Q: The target is a JAB domain-containing protein, with this sequence: MLQYLNNRIVWKENDKAYDGAISESVIAAWFGFRQSHVRSKEAGGILLGRYYPDSHTILVDDLTTPMFRDKRTRTTFFRSKSHDKALKKYWKDTKGFGGLLGLWHTHPEPKPNPSNTDLNDLASQFTSSKYLSERILYVIVGTSHIGFWIAYSQTSRIFLGYLPFYNKDD

The starting minibinder is: MTREEAYAEMLRRVLENRADPSFRVRLRVVVEGKEYELVLYPYGRHVIAEASRGGDVMRLFLPVPVDPERKARRIVYMVDFAADDD

A: Every structure and binding outcome here is a prediction, and none is measured.

Q: Briefly, what does R59→I in the binder do to binding?

A: It impairs predicted binding, so the starting design remains the current lead. R59, on the binder's fourth strand, hydrogen-bonds to the backbone of target K95 and rests against G96 and F97. The variant has no reliable placement, perhaps because isoleucine lacks arginine's reach and hydrogen-bond donors.

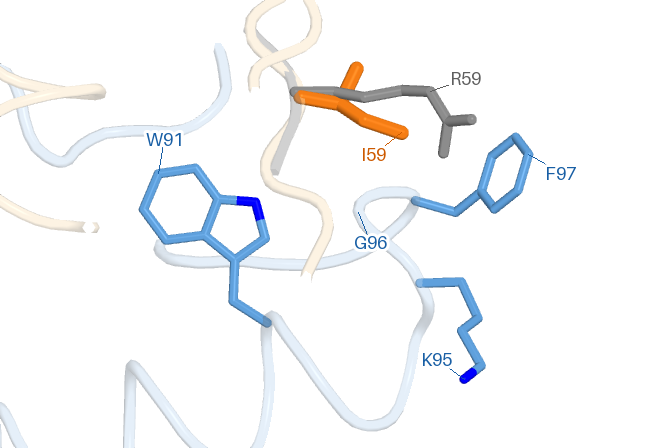
R59→I laid onto the earlier pose, with the old side chain gray, the new one orange, and target W91, K95, G96 and F97 blue. These views use one predicted model apiece and draw its polar contacts as dashes; the discussion ignores those that don't recur across predictions.

Q: Is F61→D with K71→T likely to hurt the interaction?

A: Yes, it likely does, and neither change stays. Binder F61, on the fourth strand, lies against target Y51, P53 and L132, while K71, on the binder's second helix, forms a salt bridge with target E134. No convincing complex emerges. Putting charge on a nonpolar patch or losing the bridge could be responsible.

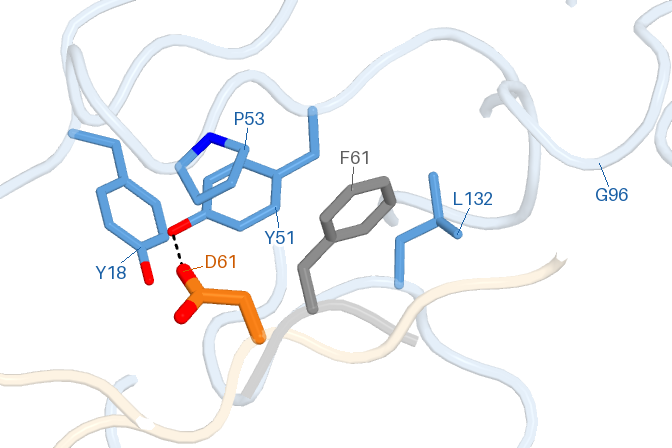
F61→D with target Y51, P53 and L132.

Q: True or false: F61→Y would outperform the current lead.

A: True, by a large predicted margin, and it becomes the current lead. Tyrosine keeps the ring against target Y51, P53 and L132, although the backbone hydrogen bond to L132 is absent in this model. Binder R59 gains a hydrogen bond to the backbone of target G96, and binder Y77 meets target S128. These small shifts don't clearly explain so large a gain.

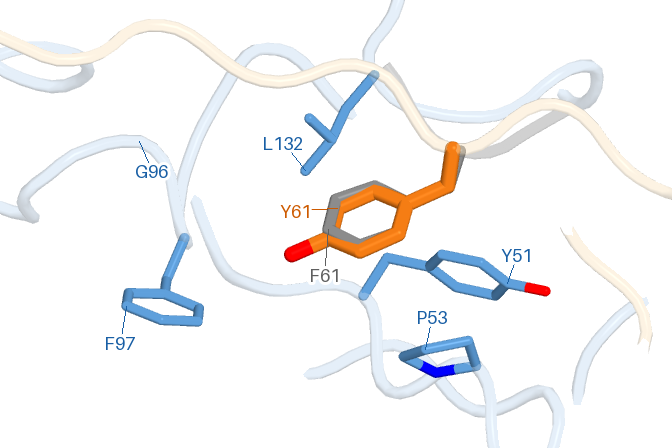
F61→Y with target Y51, P53 and L132.

Q: Suppose someone swaps in F81→Y. Is that an upgrade?

A: No, a predicted downgrade, so F81 stays. From the second helix, it nestles among target D84, L87, K88 and W91. Tyrosine hydrogen-bonds to the backbone of target D84 and reaches K130, but loses K88 and W91. Accommodating the hydroxyl may pull the ring from its best seat.

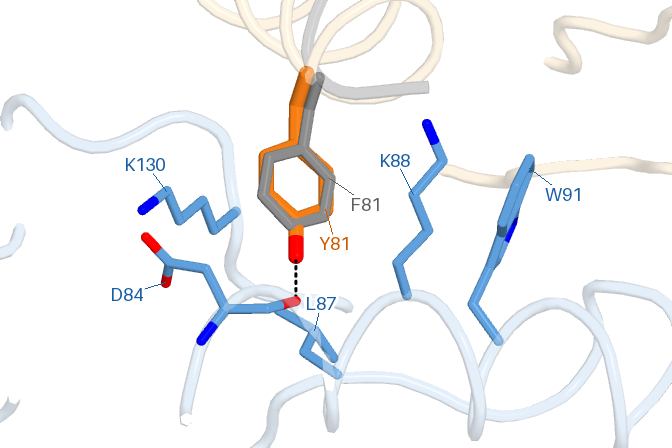
F81→Y with target D84, L87, K88, W91 and K130.

Q: What's the binding outcome of R59→L with Y61→R?

A: No meaningful shift is predicted, and the current lead stands. The binder sits differently, however. Its residue 59 leaves target K95, G96 and F97 for A29, G32 and F33. Its residue 61 leaves the target's Y51 patch for S25, A28 and A29, plus a salt bridge with D62. The tie therefore says little about either change at the original site.

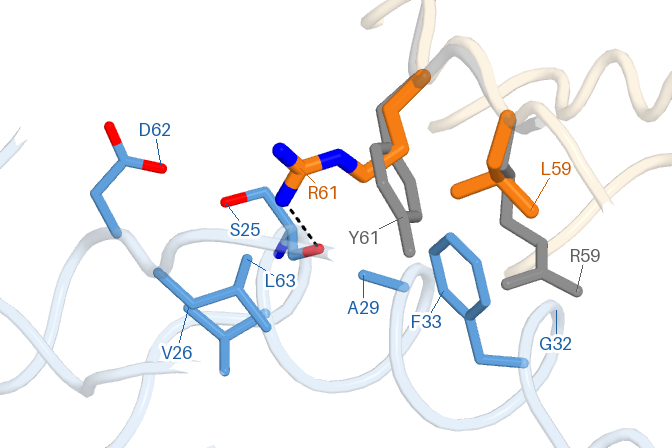
R59→L and Y61→R, with the old binder laid onto the new pose, beside target S25, A29, G32, F33 and D62.

Q: Briefly, what does L60→P do to binding?

A: It greatly impairs predicted binding and is dropped. Binder L60 only grazes target Y131 and L132, yet the variant has no dependable pose. Proline lacks a backbone NH and restricts the chain, so it probably distorts the fourth strand, which carries several contacts.

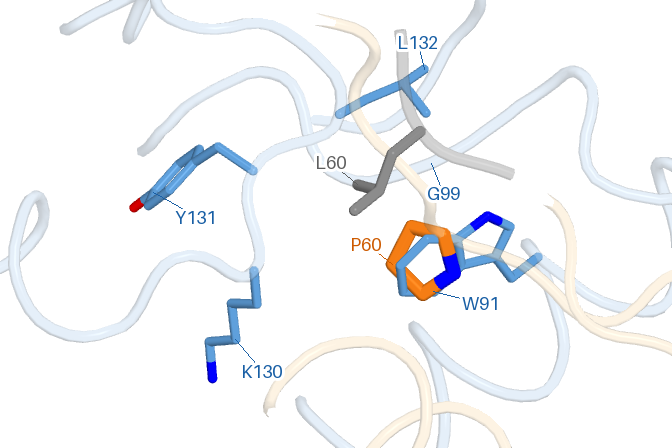
L60→P laid onto the earlier pose, with target W91, Y131 and L132.

Q: Is R59→Y likely to hurt the interaction?

A: Yes, it likely does, so R59 stays. Tyrosine still lies against target G96 and F97, but loses the hydrogen bonds to the K95 and G96 backbones. Binder Y77 also leaves target S128, while the backbones of binder R73 and R74 gain bonds to target S129. As with isoleucine, bulk alone seems insufficient at this site.

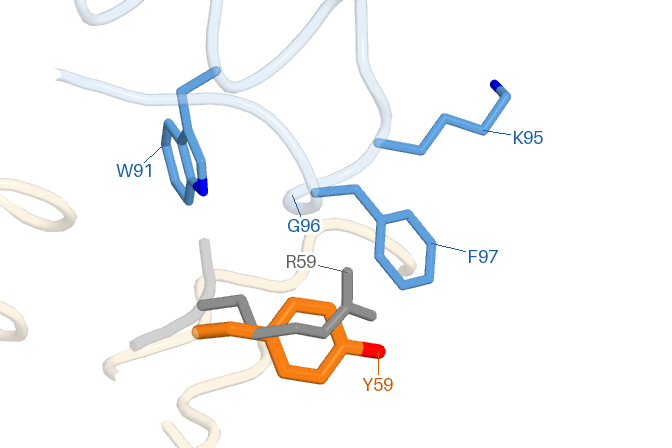
R59→Y with target K95, G96 and F97.

Q: True or false: P63→W with V64→L would outperform the current lead.

A: True, as modelled, and both carry forward. Binder P63, on the fourth strand, touches only target E134. Tryptophan spreads across target A17, H56 and R135 and hydrogen-bonds to the S133 backbone, while its own backbone bonds to E134. Binder L62 also meets target E134, though binder R74 loses its bond to target Y131. Loop position 64 makes no lasting contact either way, so the large ring is a plausible contributor, but this pair doesn't separate the two changes.

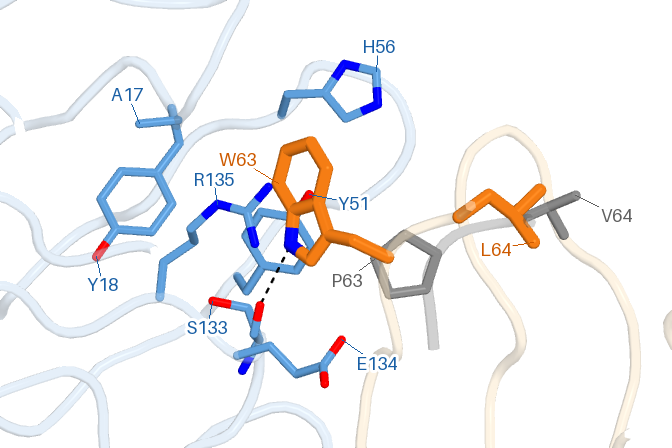
P63→W and V64→L with target A17, H56, S133, E134 and R135.

Q: Suppose A6→E goes in. Is that an upgrade?

A: Yes, a predicted upgrade, and it joins the current lead. Position 6, on the binder's first helix, has no stable target contact with either side chain. Elsewhere, binder M58, L60 and W63 gain contacts with target K92, W91 and Y18, respectively. Any effect is presumably indirect, and the contacts don't reveal how it arises.

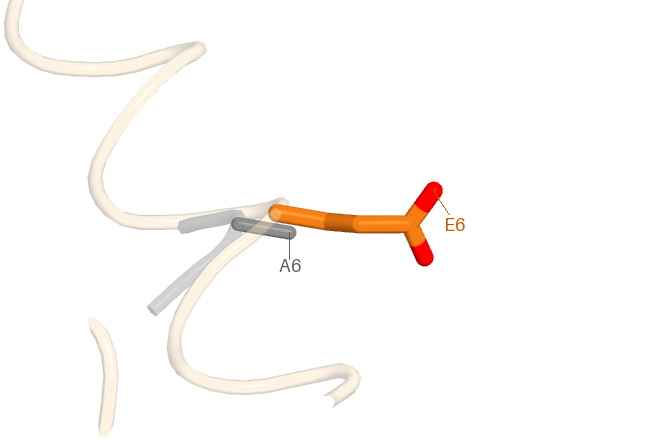
A6→E, with no target residue near enough to draw.

Q: What's the binding outcome of K71→N?

A: A large predicted reduction, so K71 stays. Lysine forms a salt bridge with target E134, which the shorter, neutral asparagine hardly reaches. Binder L62 also loses that glutamate, and binder W63 its bond to target S133. Despite some new contacts elsewhere, the charge pair appears important for holding this region together.

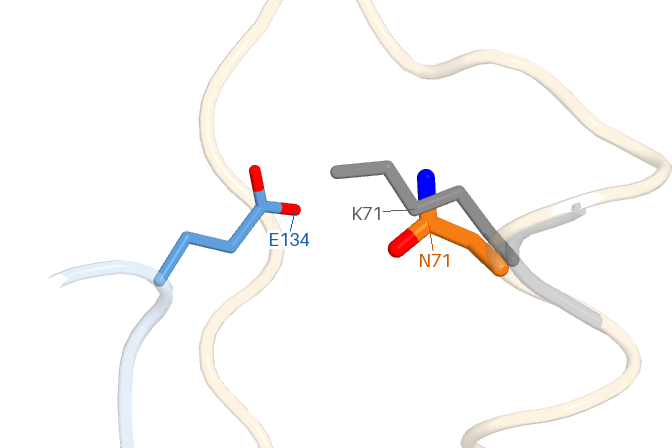
K71→N with target E134.

Q: Briefly, what does R73→Y do to binding?

A: It severely impairs predicted binding and is dropped. R73, on the binder's second helix, only brushes target S129, and the variant cannot be placed with confidence. That faint contact doesn't explain the loss.

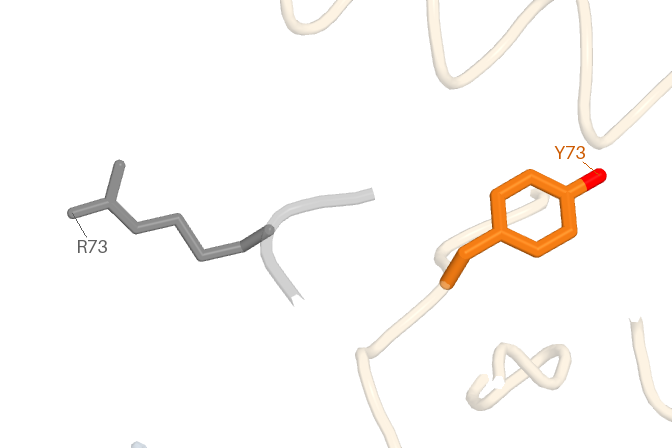
R73→Y laid onto the earlier pose, with no target residue near enough to draw.

Q: Is Y43→R likely to hurt the interaction?

A: Yes, it likely does, so Y43 stays. From the second strand, it rests on target P53 and D54 and hydrogen-bonds to D54. Arginine makes a salt bridge with D54 but gives up the packing, and binder M58 and L60 lose contacts with target K92 and W91. The charge pair apparently cannot replace the ring's fit.

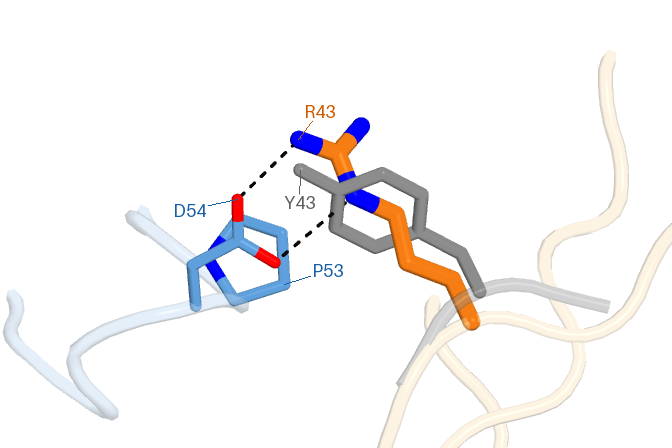
Y43→R with target P53 and D54.

Q: True or false: Y61→A with W63→Y would outperform the current lead.

A: False, it is expected to underperform badly, and neither change stays. No credible pose remains. Alanine removes the ring covering target Y51, P53 and L132, while tyrosine shrinks the one against target Y18, H56 and R135. Either loss could matter.

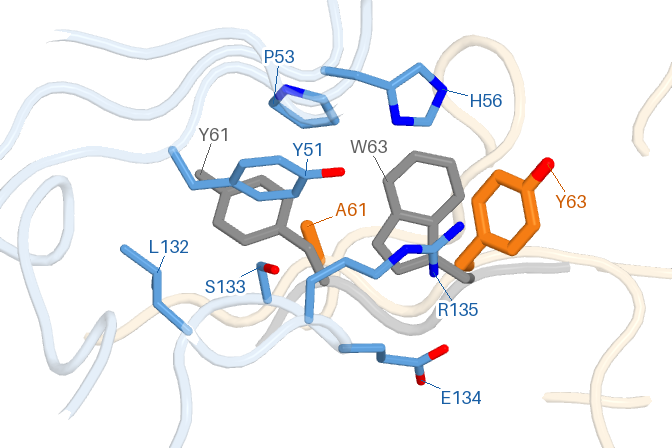
Y61→A and W63→Y with target Y51, P53, H56, L132 and R135.

Q: Suppose someone swaps in W63→Q. Is that an upgrade?

A: No, a steep predicted downgrade, so W63 stays. Glutamine keeps the backbone bond to target E134 but loses the packing on Y18, H56 and R135 and the bond to S133. With binder L64 unchanged, this isolates the tryptophan and suggests that its broad ring matters.

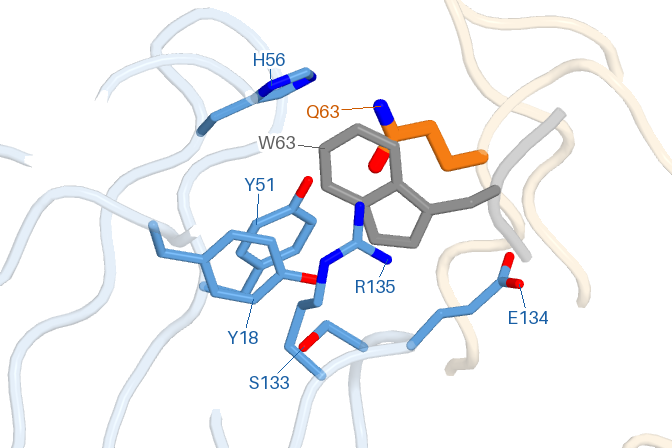
W63→Q with target Y18, H56, S133, E134 and R135.

Q: What's the binding outcome of L60→E with D84→N?

A: A large predicted reduction, and both are dropped. Binder L60 now lies against target W91 and L132, and binder D84, in a loop, bonds through its backbone to target K88. The variant has no trustworthy pose. Charge among nonpolar residues is a plausible cause, since asparagine could keep a backbone bond, but neither change is isolated.

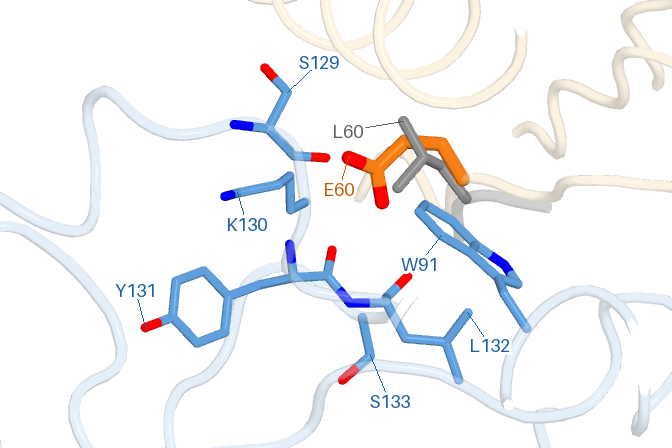
L60→E laid onto the earlier pose, with target W91, Y131 and L132.

Q: Which design comes out best?

A: The one carrying A6→E, F61→Y, P63→W and V64→L, which has a confidently modelled interface and is predicted to bind far better than the start: MTREEEYAEMLRRVLENRADPSFRVRLRVVVEGKEYELVLYPYGRHVIAEASRGGDVMRLYLWLPVDPERKARRIVYMVDFAADDD

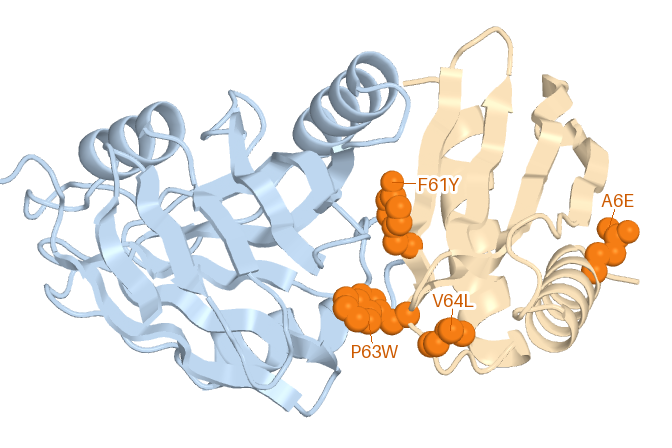
The whole final complex, with the target pale blue, the binder pale orange and the changed side chains as orange spheres.

Q: What does this target want from a binder?

A: The predictions favor an intact fourth strand that makes backbone hydrogen bonds with the target. Along it, they favor arginine at 59 to reach the backbone of target K95, leucine at 60 against target W91 and L132, tyrosine at 61 over target Y51, P53 and L132, and tryptophan at 63 against target Y18, H56 and R135. Around it, they favor binder K71 paired with target E134, binder Y43 on target P53 and D54, and binder F81 beside target L87, K88 and W91. Binder E6 and R73 are preferred for unclear reasons.

They disfavor proline in that strand, smaller side chains in place of its rings, a hydroxyl at 81, and loss of the positive charge at 59 or 71. Acidic residues at 60 or 61 also look risky, though that evidence comes only from paired changes.